Scientist: This site on MoaE, a molybdenum cofactor biosynthesis protein from Thermoprotei, mixes exposed hydrophobic side chains with charged ones. How does a 65-residue minibinder cover the former while accommodating the latter?

The target is: MKLIIAKIAESDEELDLNSLIEKLKGSDDRYEIGGIAVFLGTVKGLVEDGGKVLELDYESVKEAAEESLNKIAEEEKEKWGLRAVAILHRVGKLKPGQPTFLVVVAGRGRKEVFPALEEIVERVKKEVPIFKLEKREDGDYWIVGERRRVKREKK

The starting binder is: MKLKVTMKFPKFSKKLRKQQEKIIKRHLKAVFGDDFNDNTKVDFKWDDEVDDDTSELVVEVENLD

Structure prediction before any mutation:
């Protein structure tokens, strides 16, 4: 059985890594998984320009975001011949240190799993309609993609 | 003042596109505060001719003051 999990998580409890790994392993009837890799994103408290992050506010249209997450998972699973892929992304207001998203990739070995994980993480950040408002001491910033911050210009 | 933002997404239904646009407007209001007002114009253009699976959303905002 080849498993895909792609969903919006509304609480930290839904990002239960151990439970998720056991679910992916449980789908492996023929014991074909030789490697599992994980990426856990967390809210950073400082950005590279020295700004202090008070909160990230993630919003999405759940159906649209899950459609995008599922598309990425299906395409990457096929591309790399993976056995299982899980992609879960938090929404809501998150403080520094809280988890933002979790990717688990299970496949035959490291030669498939590591590059797939890296590519999935990048695609999630670039292609999924999860909108991120970064609240700082000096105002709010709309974060577009990975690097662009839309902000109010100082007069 | 003008702002232009470009994003790439799967080709969503018209309903899902409108819901996404509402979130974007809410974020613009949060960022710009009083500079985002009744004179502000927001235009959403979805270009479905980028490739088979992808739509490009261009958001243009005018009259931020």
């Amino acid at each position: 059985m080849k498993l895909i999990i792609a969903k919006i998580a509304e609480s930290d409890e839904e990002l239960d890594l151990n439970s998720l790994i056991e679910k992916l392993k449980g789908s492996d009837d023929r014991y074909e998984i030789g490697g599992i890799a994980v990426f856990l994103g967390t809210v950073k408290g400082l950005v590279e320009d020295g700004g202090k992050v008070l909160e990230l506010d993630y919003e999405s249209v759940k159906e649209a975001a899950e459609e995008s997450l599922n598309k990425i998972a299906e395409e990457e699973k096929e591309k790399w011949g993976l056995r299982a892929v899980a992609i879960l992304h938090r929404v809501g207001k998150l403080k520094p240190g809280q988890p933002t998203f979790l990717v688990v990739v299970a496949g035959r070995g490291r030669k498939e799993v590591f590059p797939a994980l890296e590519e999935i993480v990048e695609r999630v950040k670039k292609e999924v309609p999860i909108f991120k408002l970064e609240k700082r001491e000096d105002g709010d910033y709309w974060i577009v993609g990975e690097r662009r911050r839309v902000k109010r210009e100082k007069k | 003042m003008k702002l232009k933002v470009t994003m790439k997404f799967p080709k969503f239904s018209k309903k899902l596109r409108k819901q996404q646009e509402k979130i974007i407007k809410r974020h613009l209001k949060a960022v710009f505060g009083d500079d985002f007002n009744d004179n502000t114009k927001v235009d959403f253009k979805w270009d479905d001719e980028v490739d088979d699976d992808t739509s490009e959303l261009v958001v243009e905002v005018e009259n931020l003051d």

Colleague: Initially, the binder's first strand and helix lie across target Pro129, Phe131 and Trp142, with salt bridges to target Glu59 and Arg152. All structures and binding changes here are computed predictions, unconfirmed by measurement.

Scientist: Do the binder replacements Met7Lys and Gln20Met weaken binding?

Colleague: No, they are predicted to strengthen it, and both are kept. On the strand, Met7 touches target Trp142 and Val144, whereas Lys7 hydrogen-bonds to the Val144 backbone. On the helix, Met20 meets target Val61, Pro129 and Phe131 just as glutamine does, but probably suits those nonpolar neighbours better. Either replacement could be responsible.

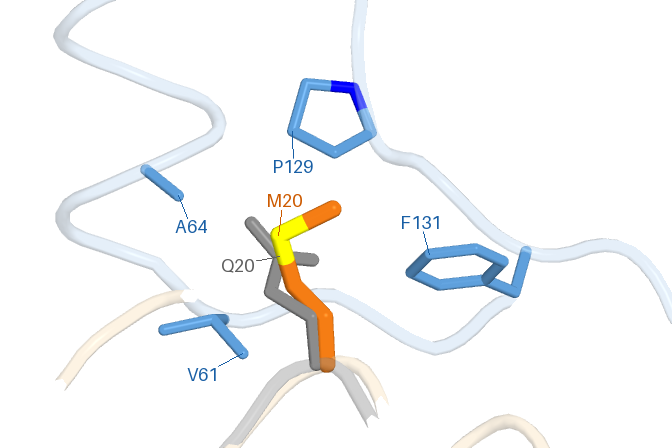
Gln20Met, old side chain gray and new orange, with target Val61, Pro129 and Phe131 in blue. Only one of the repeated predictions is pictured each time, with dashes for its possible hydrogen bonds; a bond that most other predictions lack is treated as absent in the text.

Scientist: Is a mutant with Met20Glu and Arg26His expected to keep, gain or lose binding?

Colleague: Likely to lose a great deal. No reliable pose emerges, so the new contacts are unknown. Plausibly, glutamate is costly to bury in Met20's hydrophobic setting, while the mostly neutral histidine cannot replace Arg26's salt bridge to target Glu59.

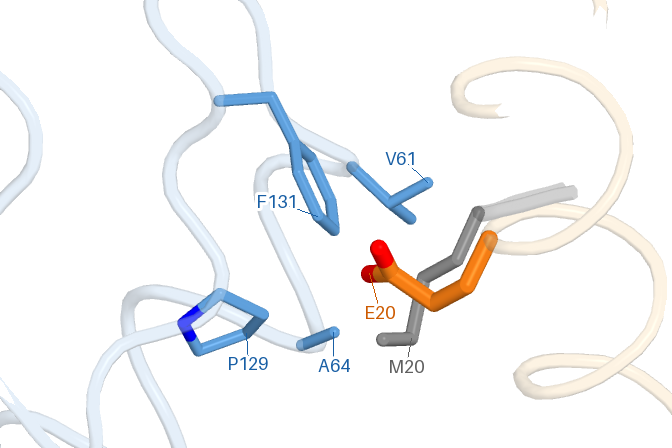
Met20Glu beside target Val61, Ala64, Pro129 and Phe131.

Scientist: Following Leu16Tyr and Asp35Gln, how does the binder compare with the best design so far?

Colleague: It is predicted to bind better, so both carry forward. Helix residue Leu16 touches target Glu63 and Ala64; tyrosine also reaches Val61 and hydrogen-bonds to Glu67, its ring and hydroxyl apparently suiting this mixed surface. In the binder's loop, Gln35 trades a salt bridge with target Arg152 for simple contact and a hydrogen bond to the Glu153 backbone.

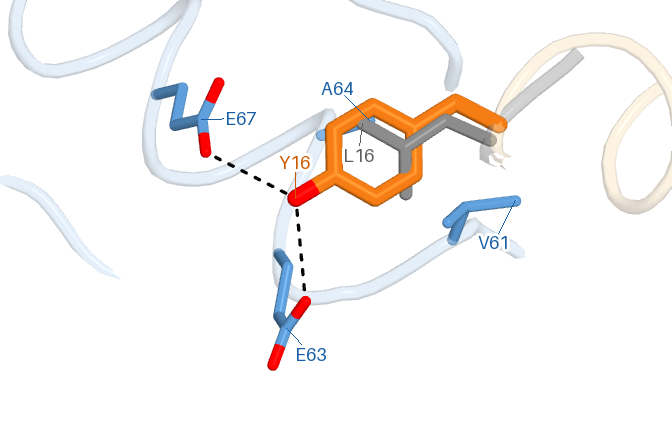
Leu16Tyr beside target Val61, Glu63, Ala64 and Glu67.

Scientist: Are Lys7Ile and Phe9Leu expected to enhance or reduce affinity?

Colleague: Expected to reduce it sharply. Ile7 touches target Trp142 but has no side-chain donor for the Val144 backbone. Leu9 keeps target Pro129 and loses Phe131, suggesting that the strand needs the aromatic ring's reach.

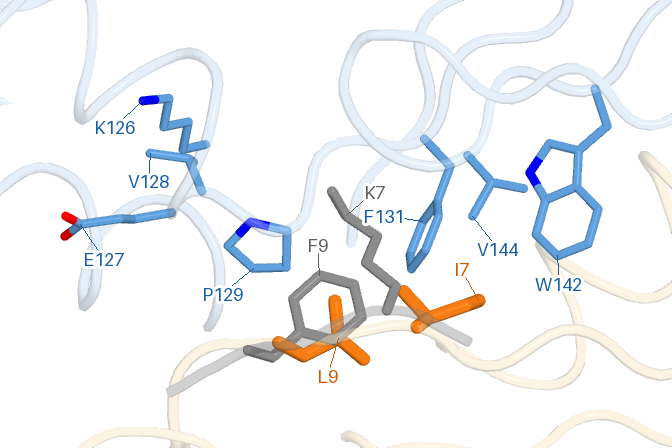
Lys7Ile and Phe9Leu beside target Pro129, Phe131, Trp142 and Val144.

Scientist: Are Phe12Val and Phe32Trp deleterious to binding?

Colleague: Yes, severely so in the prediction. Loop residue Phe12 rests against target Ala64 and Pro129, while valine meets the more polar Glu67 and Ser68. On the helix, Trp32 retains target Val150 and Arg152 but loses Lys151 and a backbone hydrogen bond with Arg152. One side chain may be too small and the other too bulky.

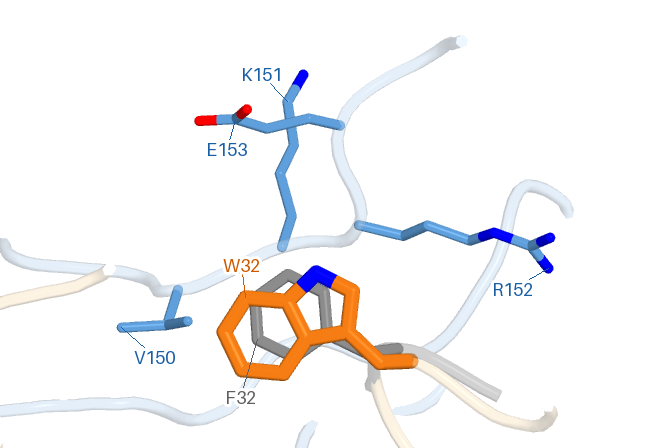
Phe32Trp beside target Val150, Lys151 and Arg152.

Scientist: How do Thr6Arg and Val59Thr look for binding?

Colleague: Poor; predicted binding deteriorates. Thr6 has a backbone hydrogen bond with target Arg148, whereas arginine only grazes Val144, perhaps because the strand shifts. Binder position 59, on the third strand, has no stable target contact either way, so contacts cannot explain any part it plays.

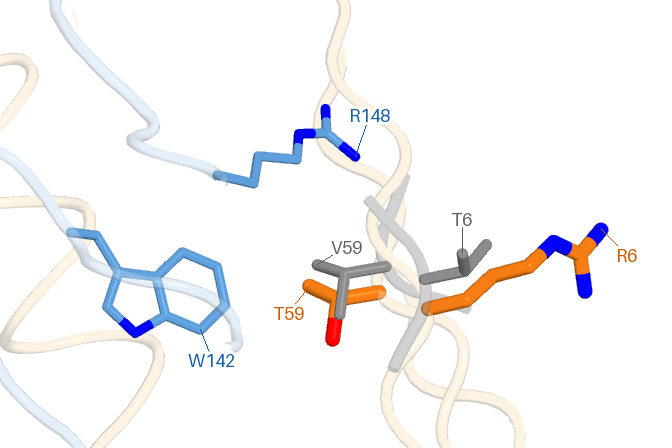
Thr6Arg and Val59Thr with target Trp142 and Arg148.

Scientist: Do Pro10Tyr and Ile23Phe weaken binding?

Colleague: Yes, modelled binding falls steeply. Pro10 touches target Glu127; tyrosine adds hydrogen bonds with Ser68, Glu75 and Glu127. But helix residue 23 exchanges target Phe131 for Val61, and binder Tyr16 loses target Glu67. New polar contacts apparently cannot offset disturbed packing or the loss of proline's rigidity.

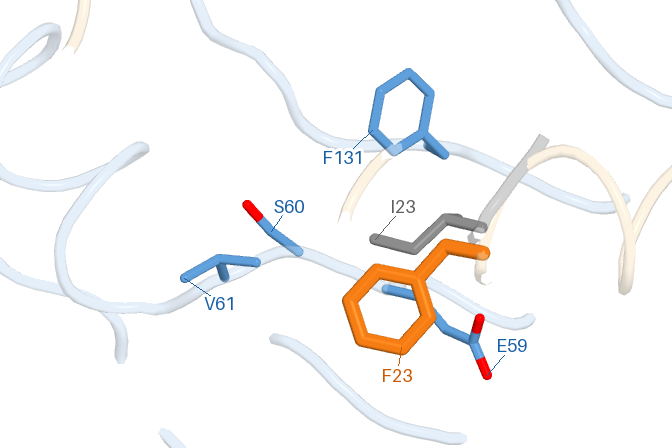
Ile23Phe beside target Glu59, Ser60, Val61 and Phe131.

Scientist: Would a mutant with Met1Asn and Phe32Asp keep, gain or lose binding?

Colleague: It is likely to lose heavily. Asn1 gives up methionine's contact with target Glu153. Phe32 covers target Val150, Lys151 and Arg152, but aspartate merely brushes Arg152. Lysine and arginine have long hydrocarbon stems, so a ring may serve better here than an opposite charge.

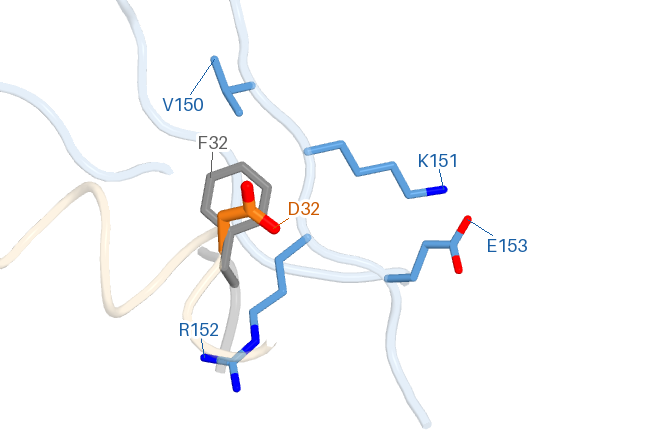
Phe32Asp beside target Val150, Lys151 and Arg152.

Scientist: After His27Phe and Asp65Asn, how does the binder compare with the best design so far?

Colleague: It is predicted to bind better, and both are retained. Helix residue His27 touches target Phe131, Leu133 and Trp142; phenylalanine keeps these and adds Glu59 and Lys132. A nonpolar ring plausibly fits this largely hydrophobic patch better. Terminal residue 65 only loses a glancing contact with target Lys155, though its contribution cannot be separated.

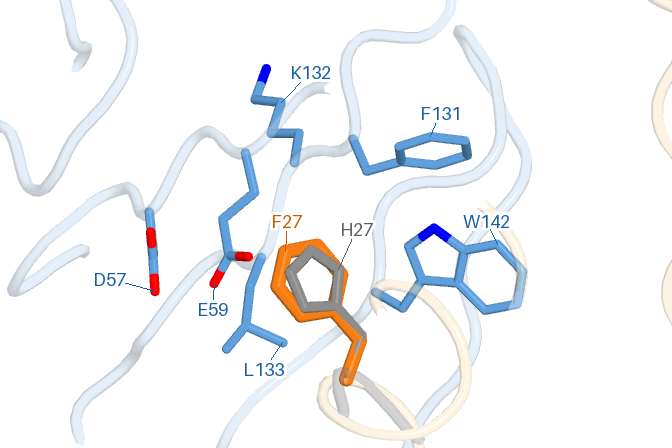
His27Phe beside target Glu59, Phe131, Lys132, Leu133 and Trp142.

Scientist: Should Phe12Tyr and Tyr16Phe enhance or reduce affinity?

Colleague: They are expected to do neither, and are not adopted. Both rings keep their neighbours. Tyr12 gains hydrogen bonds to target Ser68 and the Glu127 backbone, while Phe16 loses the one to Glu67. These changes may cancel, or neither hydroxyl may matter much.

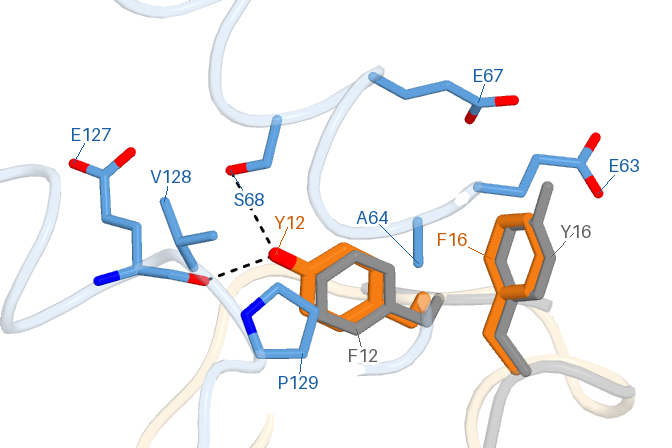
Tyr16Phe and Phe12Tyr beside target Ala64, Glu67, Ser68, Glu127 and Pro129.

Scientist: Are Met20Leu and Gln35Asp deleterious?

Colleague: Yes, binding is predicted to weaken. Leu20 keeps target Pro129 and Phe131 and adds Val61, while Asp35 forms salt bridges with target Arg152 and Lys155. However, binder Asp34 loses its own bridge to Arg152, and Tyr16 its hydrogen bond. The adjacent aspartates may compete, or branched leucine may fit less well than flexible methionine.

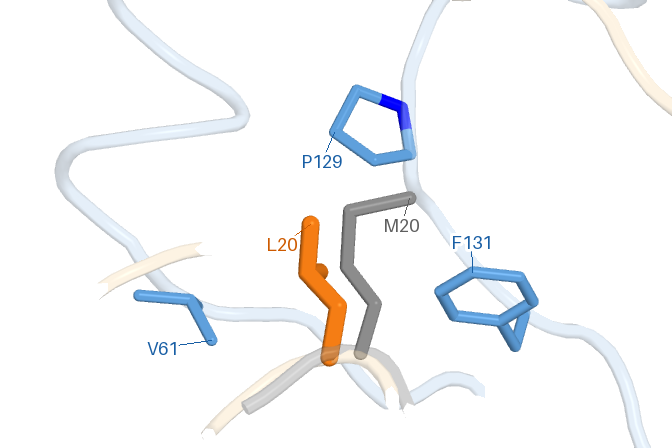
Met20Leu beside target Val61, Pro129 and Phe131.

Scientist: How does Tyr16Glu with Gln35Asp look?

Colleague: Poor; computed binding declines. Asp35 again pairs with target Arg152. Of tyrosine's target partners, Glu16 holds only Ala64, and it brings negative charge close to Glu67. Lost packing and repulsion are plausible causes, although Asp35 may share the blame.

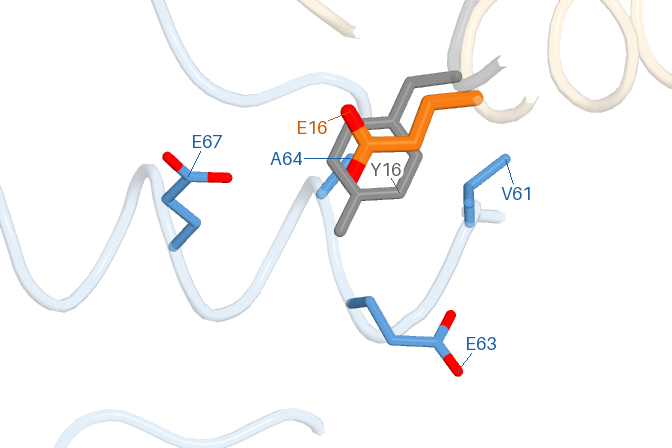
Tyr16Glu beside target Val61, Glu63, Ala64 and Glu67.

Scientist: Do Met1Asn and Lys7Leu weaken binding?

Colleague: Yes, according to the prediction. Asn1 again lets go of target Glu153. Leu7 touches target Trp142 and removes a positive charge near Arg148, but sacrifices the hydrogen bond to Val144. Relieving that repulsion seems insufficient to repay the losses.

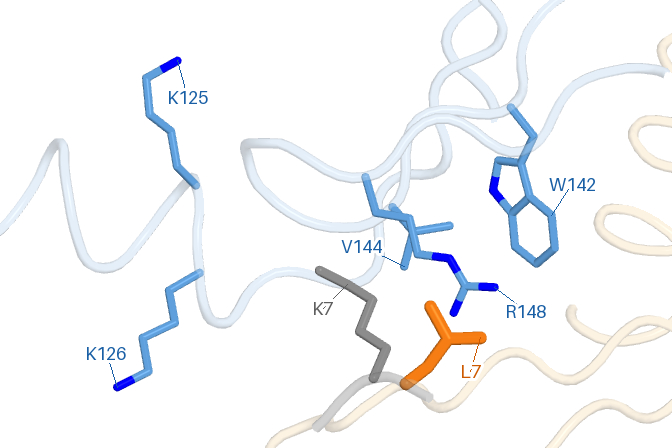
Lys7Leu beside target Trp142, Val144 and Arg148.

Scientist: Is the mutant with Lys8Arg and Gln35Glu expected to keep, gain or lose binding?

Colleague: Likely to keep it, leaving the best design so far unchanged. Strand residue 8 only skims target Lys126 with either side chain. Glu35 adds a salt bridge to glutamine's contact with target Arg152, perhaps worth little because water competes for exposed charges.

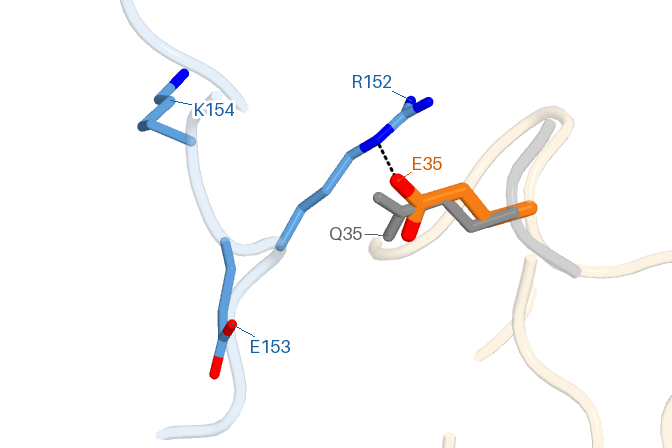
Gln35Glu beside target Arg152, Glu153 and Lys154.

Scientist: Following Lys7Leu and Met20Glu, how does binding compare?

Colleague: It is predicted to be far worse than in the best design so far. Leu7 lies against target Trp142 and Val144 without lysine's hydrogen bond. Glu20 loses target Pro129 and sits against Val61 and Phe131, which cannot compensate its charge. Both mutants containing Glu20 fare very badly, consistent with a burial penalty, though neither isolates it.

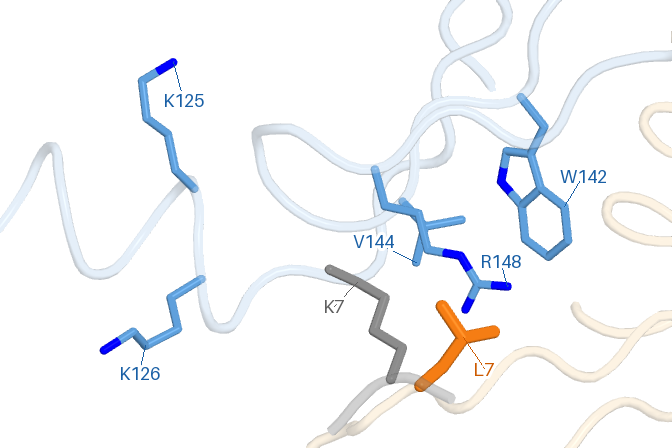
Lys7Leu with target Lys125, Lys126, Trp142, Val144 and Arg148.

Scientist: Are Lys7Trp and Phe9Leu expected to enhance or reduce affinity?

Colleague: Expected to reduce it. Trp7 spreads over target Phe131, Trp142, Val144 and Gly145 but lacks the backbone hydrogen bond, and Leu9 loses both Pro129 and Phe131. The larger ring at position 7 apparently cannot make up for these losses.

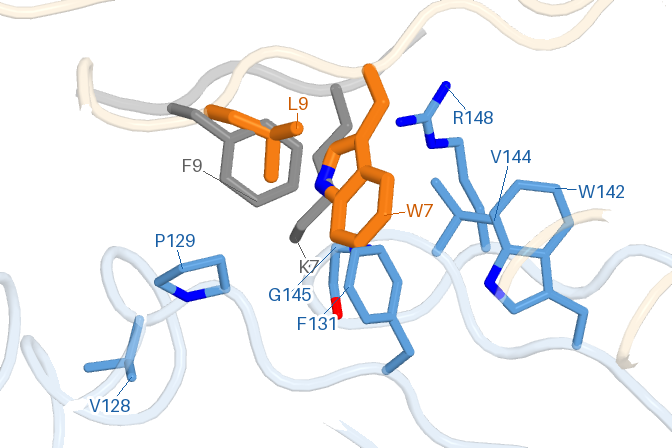
Lys7Trp and Phe9Leu beside target Pro129, Phe131, Trp142 and Val144.

Scientist: Which design is best overall?

Colleague: The one carrying Met7Lys, Leu16Tyr, Gln20Met, His27Phe, Asp35Gln and Asp65Asn. It is predicted to bind far better than the start, with a confidently modelled interface.

Its sequence is: MKLKVTKKFPKFSKKYRKQMEKIIKRFLKAVFGDQFNDNTKVDFKWDDEVDDDTSELVVEVENLN

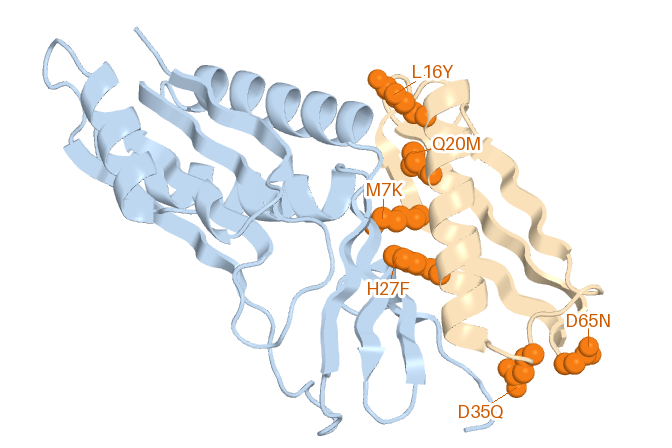
The final complex, with target pale blue, binder pale orange and side chains that differ from the start as orange spheres.

Scientist: What does this target want from a binder?

Colleague: Replacements come in pairs, so individual preferences are inferences. The predictions favor a nonpolar centre, with binder Phe9, Phe12, Met20, Ile23 and Phe27 covering the patch around target Pro129, Phe131 and Trp142, and binder Phe32 lying along target Val150 to Arg152.

Around it, they favor binder Lys7 donating a hydrogen bond to the target Val144 backbone, an aromatic ring at binder position 16 against target Glu63, Ala64 and Glu67, and glutamine or glutamate at binder position 35. They argue against acidic residues at binder positions 16, 20 and 32, smaller side chains at 9 and 12, and bulkier ones at 23 and 32. Added hydrogen bonds or salt bridges bring no predicted gain when the central packing suffers.